# A nanobody against a Moraxellaceae PIN domain protein

The target was a PIN domain-containing protein from Moraxellaceae, a member of a family best known for cleaving RNA.

Target sequence: MYLLDTHIVIWLAQEPQKLNERLKALLLNKSIKVYFSTVNLWEVAIKKALGKADFDIDVKLLYQHLIENWYVQLPVLSRHCLLVQNLPLYHKDPFDKLIIAQTMSENFTLITKDTIIPQYPNLKLF

Starting nanobody: QVQLQESGGGTVQPGGSLKLSCSAAPEIFYRSGIVGWFRQAPGQEREFVAGISRSGATTYYADSVKGRFTISRDNAMNAVYLQMNSVKAEDTAVYYCAAALFSIRPSRAEHYDYWGQGTQVTVSS

Here is the predicted structure of the unmutated complex.
Amino acid sequence: MYLLDTHIVIWLAQEPQKLNERLKALLLNKSIKVYFSTVNLWEVAIKKALGKADFDIDVKLLYQHLIENWYVQLPVLSRHCLLVQNLPLYHKDPFDKLIIAQTMSENFTLITKDTIIPQYPNLKLF
Amino acid sequence: QVQLQESGGGTVQPGGSLKLSCSAAPEIFYRSGIVGWFRQAPGQEREFVAGISRSGATTYYADSVKGRFTISRDNAMNAVYLQMNSVKAEDTAVYYCAAALFSIRPSRAEHYDYWGQGTQVTVSS
Repeated sequence: MYLLDTHIVIWLAQEPQKLNERLKALLLNKSIKVYFSTVNLWEVAIKKALGKADFDIDVKLLYQHLIENWYVQLPVLSRHCLLVQNLPLYHKDPFDKLIIAQTMSENFTLITKDTIIPQYPNLKLF
Repeated sequence: QVQLQESGGGTVQPGGSLKLSCSAAPEIFYRSGIVGWFRQAPGQEREFVAGISRSGATTYYADSVKGRFTISRDNAMNAVYLQMNSVKAEDTAVYYCAAALFSIRPSRAEHYDYWGQGTQVTVSS
């Protein structure tokens, strides 16, 4: 089972041409479950509210399209939050830390382009 | 392998009707968030015509075709249709079917991962 990080969610919404062919093949496979986190939606909403140039994602529309395209929502649970306290201090971004904790807690494989994430022990990466 | 294929193009009189079809490979049809139609007239850039969401619940139209064209999909046939009514000379173009894995910006051609080869529509008296 796979979990998207927020950069991949943003690419899906705004810049799908940046997805490589291996990832596109995974996302086309209907027998594979792909999750998104409620943390993805929260981070996108904050970036929209900050008014950054070239960032114009309607979070409600994003959520609706994720559900309509059979991405499965992963809510934040207390065990995800508690696990963050045990993570190495490689990232300072709280969104990334929580997504990593969710991935480890659920024993999922993380889909990401982040070069720092491979340093985490016991984290499965796509 | 052919992933998308258009059919139904041809010559039609002004004010007439024509129905275009787009057949997709099942995995593209199943996982694509948007299937859309674009068109390109000689010497012009490719422009968005219409798009439809995976469920069919959301449709999108360019202002130039609203009220005249209808996009629909048939999941049993793995097909998307463009019903063109009240056609005008300016509708003359090559029509392309395209599919995107995911997009909330259906008019952005760069968001589409798969493209058909195109079918010619000519509106002439």

Residues are numbered sequentially along each chain, without an antibody numbering scheme. The site on the target was largely helical. One part ran from Leu12 to Lys30 and was rich in leucines. The other ran from Asp56 to Tyr71 and mixed hydrophobic side chains with polar ones such as His65 and Glu68. The binder, a 125-residue nanobody, approached it with all three CDR loops.

All structures and binding outcomes here were computed by a model, and none was measured experimentally. Each step made one swap in the parent, the best design up to that point.

## Step 1: S103G

With S103G in CDR3, the nanobody was far more likely to bind, by the model. Its Ser103 had only grazed the target's Leu12 and His65, whereas glycine formed a backbone-to-backbone hydrogen bond with Leu12. Having no side chain, glycine can adopt unusual backbone angles and lie close to another chain, which probably allowed this bond. Other contacts were rearranged, with the binder's His111 trading a hydrogen bond to the target's Gln14 for one to Gln17. This design became the parent.

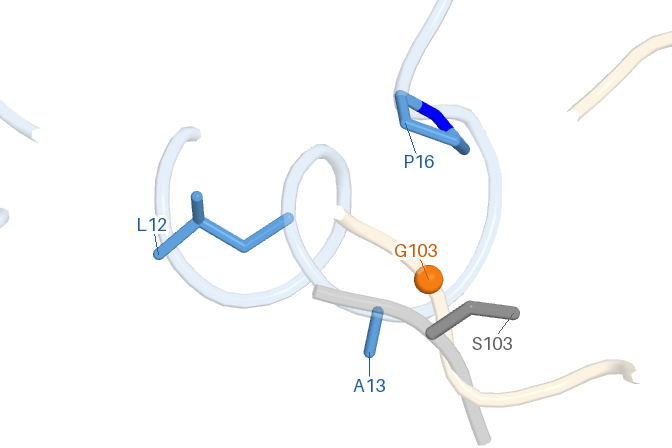
S103G beside the target's Leu12, Ala13 and Pro16, with the old side chain in gray, the new one in orange and target residues in blue. Throughout, dashed lines are the polar contacts of just the one model drawn; a bond that most other predictions lack is treated as absent in the text.

## Step 2: T58I

The calculation favored T58I in CDR2. Threonine had scarcely reached the target's Leu61, but isoleucine packed against both Leu61 and His65. Replacing a hydroxyl with hydrocarbon plausibly suited this exposed helix face. The binder's Ile34 and Tyr60 also engaged His65, by packing and hydrogen bonding respectively, while its Ile104 moved from Leu61 to Leu62. The swap was carried forward.

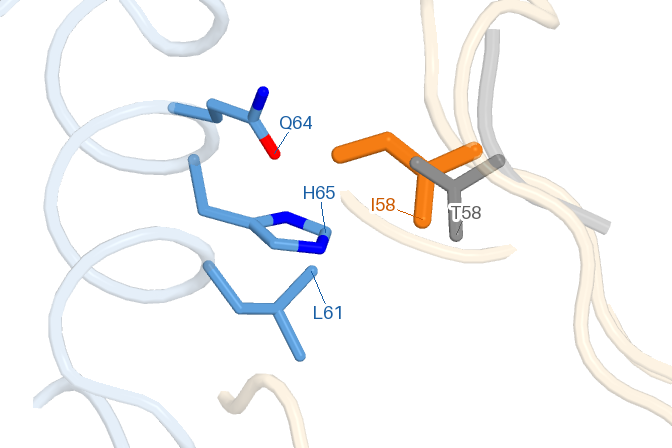
T58I with the target's Leu61, Gln64 and His65.

## Step 3: I104Y

I104Y in CDR3 made binding more likely, by the model. Tyrosine kept the backbone hydrogen bond to the target's Ala13 and the packing against Ala13, Leu62 and His65, while giving up Ile57. No new partner appeared, so the contacts alone did not explain the gain. A broad aromatic ring may simply have filled the space better. The parent now carried S103G+T58I+I104Y.

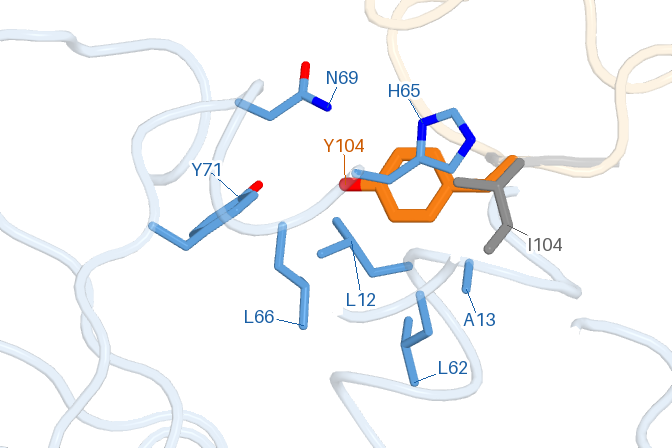
I104Y among the target's Leu12, Ala13, Leu62, His65, Leu66, Asn69 and Tyr71.

## Step 4: S55Y

The calculation was indifferent to S55Y in CDR2. Serine had hydrogen-bonded to the target's Glu68 through both backbone and side chain. Tyrosine kept the backbone bond and lost the other, but packed against and hydrogen-bonded to the target's Trp70. The exchange appeared roughly even, and the parent was retained.

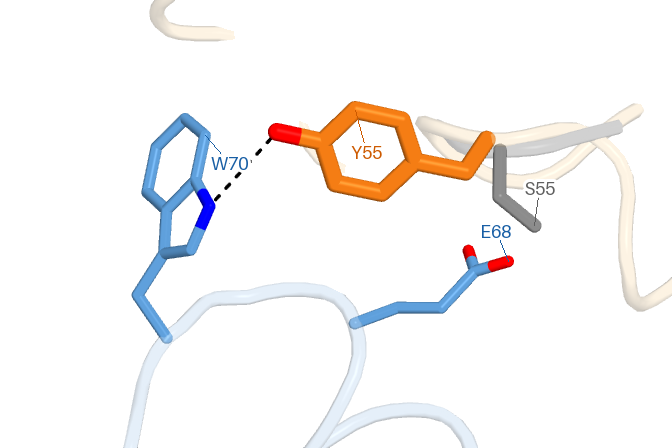
S55Y near the target's Glu68 and Trp70.

## Step 5: S53Y

S53Y, also in CDR2, was strongly disfavored by the calculation. Serine's hydrogen bond to the target's Glu68 gave way to ring packing against His65 and Glu68. The binder's Arg54 lost its backbone bond to Glu68, its Ser55 stopped packing there, and its Ile34 left His65. The ring probably crowded a loop that had fitted closely around the glutamate. Serine stayed.

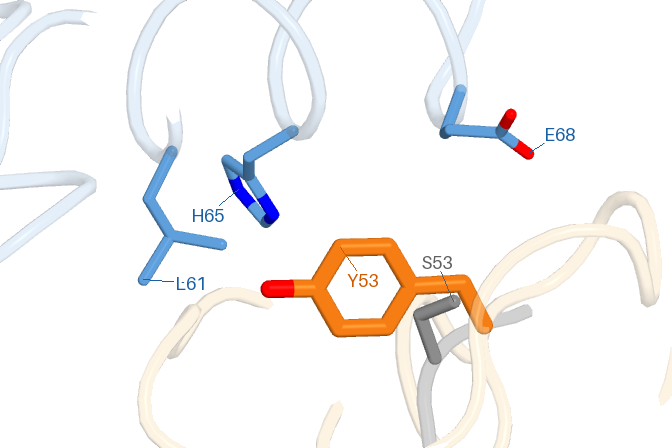
S53Y with the target's Leu61, His65 and Glu68.

## Step 6: G33D

After G33D in CDR1, the design was about as likely to bind as the parent, by the model. Aspartate, like glycine, only brushed the target's Asn69, so its charge found no evident partner. The binder's Tyr104 picked up the target's Leu66, while its Ile34 lost His65. The swap was not adopted.

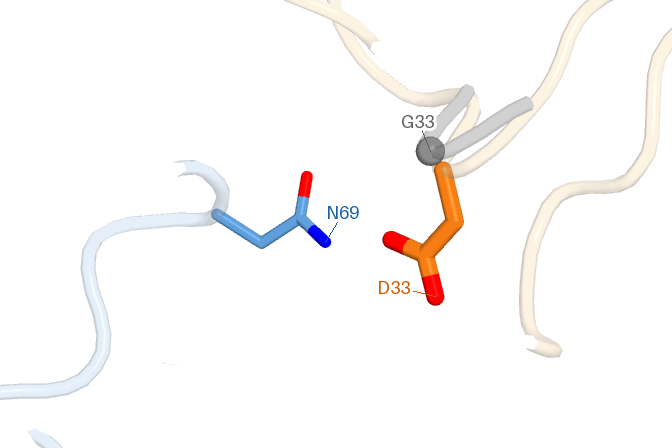
G33D next to the target's Asn69.

## Step 7: F102Y

The calculation disfavored F102Y in CDR3. Phenylalanine had lain against the target's Leu12, Leu19, Lys24, Leu27 and Leu28, a strongly hydrophobic patch. Tyrosine reached Pro16 and hydrogen-bonded to the backbone of Lys24, but lost Leu27. That bond may not have repaid the cost of taking a hydroxyl out of water and placing it among leucines. Phenylalanine was kept.

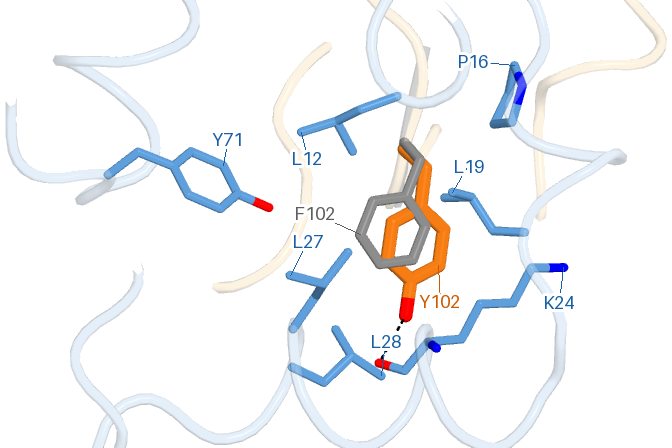
F102Y amid the target's Leu12, Pro16, Leu19, Lys24, Leu27, Leu28 and Tyr71.

## Step 8: I34L

I34L in CDR1 left the nanobody much less likely to bind, by the model. Isoleucine had packed against the target's His65, whereas leucine made no stable contact and the binder shifted position. Its Arg54 lost a hydrogen bond to the target's Asn69, and its Phe102 lost Leu19. Since G33D had shed the same His65 contact without penalty, the wider movement was the likelier cause. Isoleucine branches closer to the backbone than leucine and may have helped hold the loops in place. The parent stood.

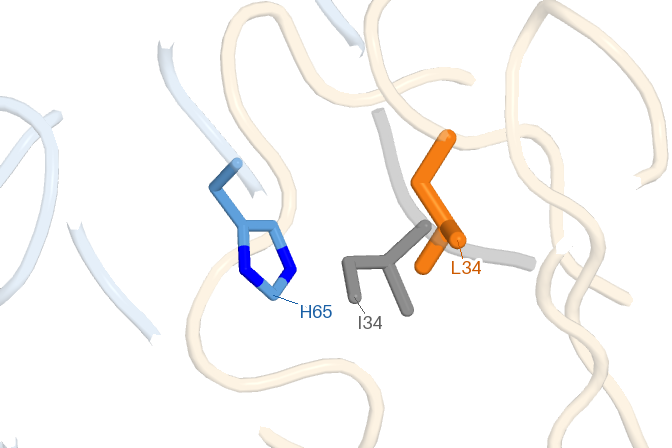
I34L and the target's His65.

## Step 9: G33R

G33R in CDR1 was heavily disfavored by the calculation. Where glycine had hardly met the target's Asn69, arginine packed against it and hydrogen-bonded to Tyr71. However, the binder's Ile34, Leu101 and Arg105 lost their packing on the target's His65, Leu28 and Ile57, respectively. Aspartate had been tolerated here, so arginine's length or positive charge was the probable difficulty. Glycine remained.

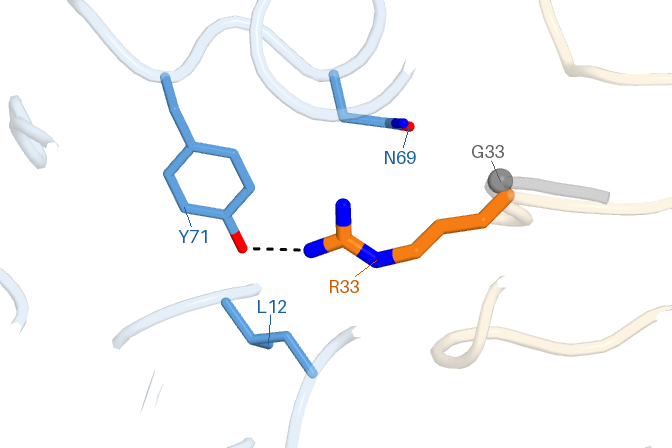
G33R with the target's Leu12, Asn69 and Tyr71.

## Step 10: R31Y

R31Y in CDR1 was neither favored nor disfavored by the calculation. Arginine had packed against the target's Leu28, and tyrosine did the same while also reaching Lys30. The positive charge therefore seemed dispensable, and the added packing of little value. The parent was unchanged.

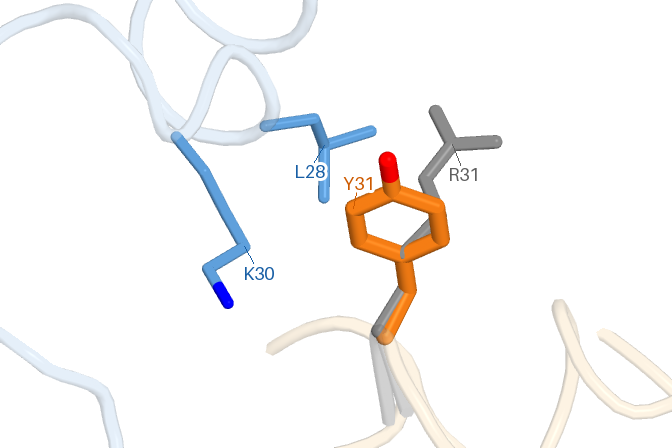
R31Y beside the target's Leu28 and Lys30.

## Step 11: R105K

By the model, R105K in CDR3 made no appreciable difference to the likelihood of binding. Lysine reproduced arginine's salt bridge to the target's Asp56 and its packing against Gln14 and Ile57. Both residues carry a positive charge on a flexible hydrocarbon stem, which apparently sufficed. Arginine was left in place.

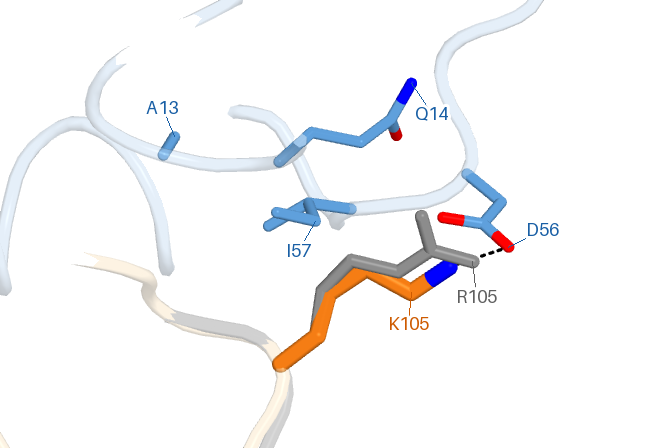
R105K near the target's Ala13, Gln14, Asp56 and Ile57.

## Step 12: Y60N

The design with Y60N, at the end of CDR2, was far less likely to bind, by the model. Tyrosine had both packed against the target's His65 and hydrogen-bonded to it, while asparagine held no lasting contact. The binder moved, its Ile34 leaving His65 and its Arg54 losing the bond to Asn69. Although asparagine can form hydrogen bonds, it presumably lacked the reach and ring surface to replace tyrosine. The swap was discarded.

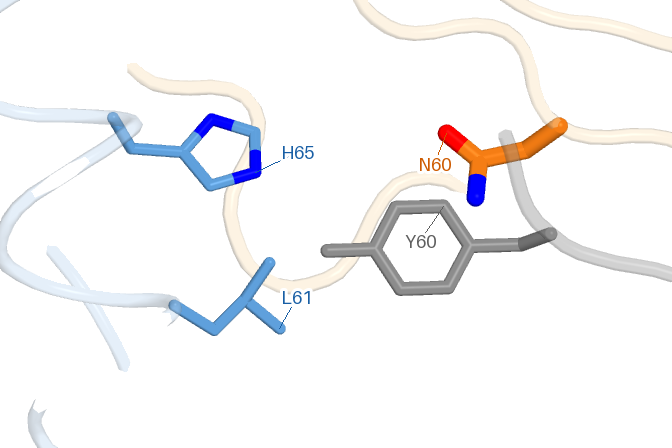
Y60N with the target's Leu61 and His65.

## Step 13: I58Y

The calculation strongly disfavored I58Y in CDR2. In the parent, isoleucine packed against the target's Leu61, Gln64 and His65. Tyrosine kept Gln64 and reached Glu68 but abandoned the other two. The binder's Ile34 also lost its packing on His65, and its Tyr60 lost the hydrogen bond there. The ring seemed too large for the space isoleucine had occupied, and it was not kept.

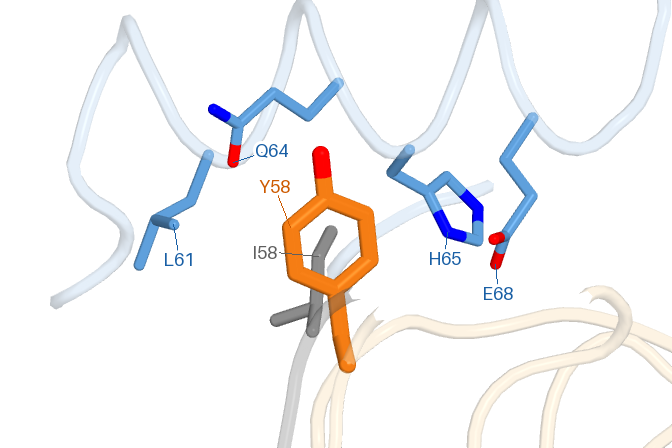
I58Y alongside the target's Leu61, Gln64, His65 and Glu68.

## Step 14: Y104L

Y104L in CDR3 lowered the likelihood of binding, by the model. Leucine preserved the backbone bond to the target's Ala13 and still touched His65, but it exchanged Leu62 for Ile57 and Leu61. His65 also lost its packing with the binder's Ile34 and Ile58 and its hydrogen bond with Tyr60. Tyrosine had now outdone both isoleucine and leucine, suggesting that its ring better supported the arrangement around the histidine. It stayed in the parent.

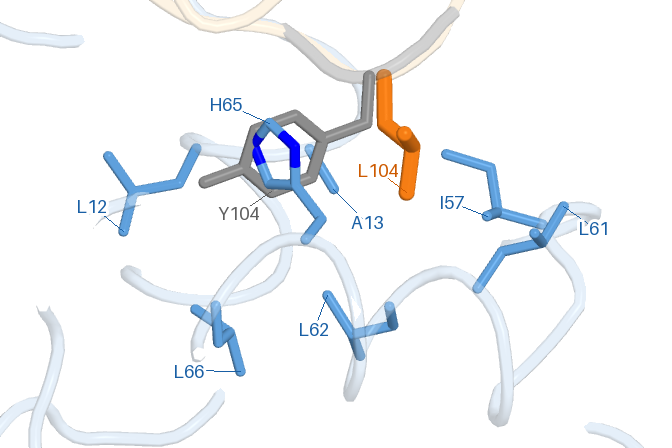
Y104L among the target's Leu12, Ala13, Ile57, Leu61, Leu62, His65 and Leu66.

## Step 15: Y30I

The calculation rated Y30I in CDR1 about level with the parent. Isoleucine packed against the target's Lys30 and Trp70, just as tyrosine had. Nonpolar surface seemed to be enough here, with no need for a ring or hydroxyl. The parent was retained.

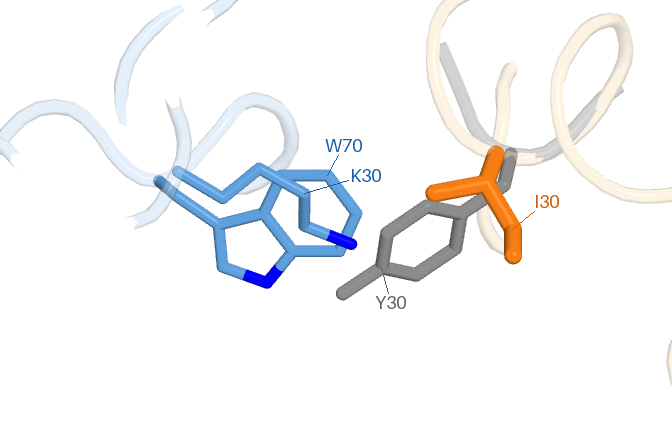
Y30I with the target's Lys30 and Trp70.

## Step 16: I58N

With I58N in CDR2, the nanobody was less likely to bind, by the model. Asparagine gave up isoleucine's packing against the target's Leu61, Gln64 and His65 and only skimmed Glu68. The binder shifted, and its Tyr30, Ile34 and Arg54 lost contacts with the target's Trp70, His65 and Glu68, respectively. Together with the threonine and tyrosine results, this pointed to a preference for a medium-sized hydrophobic side chain. Isoleucine was kept.

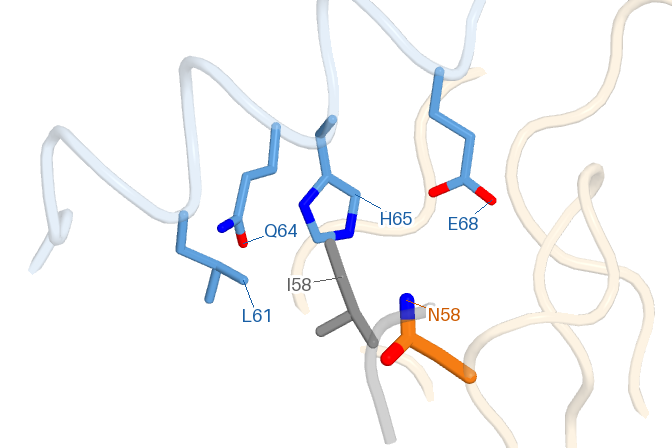
I58N near the target's Leu61, Gln64, His65 and Glu68.

## The resulting design

The best design carried S103G+T58I+I104Y. By the model, it was far more likely to bind than the starting nanobody, and its interface was predicted with confidence.

Final sequence: QVQLQESGGGTVQPGGSLKLSCSAAPEIFYRSGIVGWFRQAPGQEREFVAGISRSGAITYYADSVKGRFTISRDNAMNAVYLQMNSVKAEDTAVYYCAAALFGYRPSRAEHYDYWGQGTQVTVSS

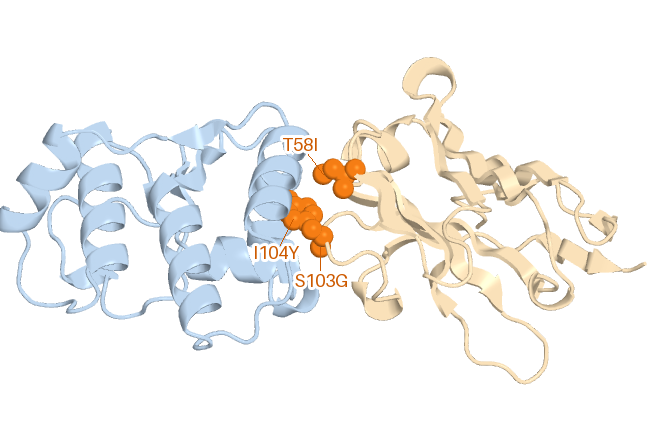
The whole final complex, with the target in pale blue, the binder in pale orange and the side chains that differ from the start as orange spheres.

## What this target wants from a binder

In CDR3, the predictions favored phenylalanine at binder position 102 against the target's leucine patch, glycine at 103 and tyrosine at 104. The last two paired their backbones with the target's Leu12 and Ala13. At binder position 105, either arginine or lysine served opposite the target's Asp56.

Around the target's His65, the predictions favored isoleucine at binder positions 34 and 58 and tyrosine at 60. Beside the target's Glu68, they preferred a small hydrogen-bonding serine at binder position 53. Binder positions 30, 31 and 55 tolerated the swaps tried, and 33 accepted aspartate.

The calculation argued against tyrosine at binder positions 53, 58 and 102, arginine at 33, asparagine at 58 or 60, and leucine at 34 or 104. New contacts at a swapped residue were no guarantee of a predicted gain, especially when its neighbors lost their hold on His65 or Glu68.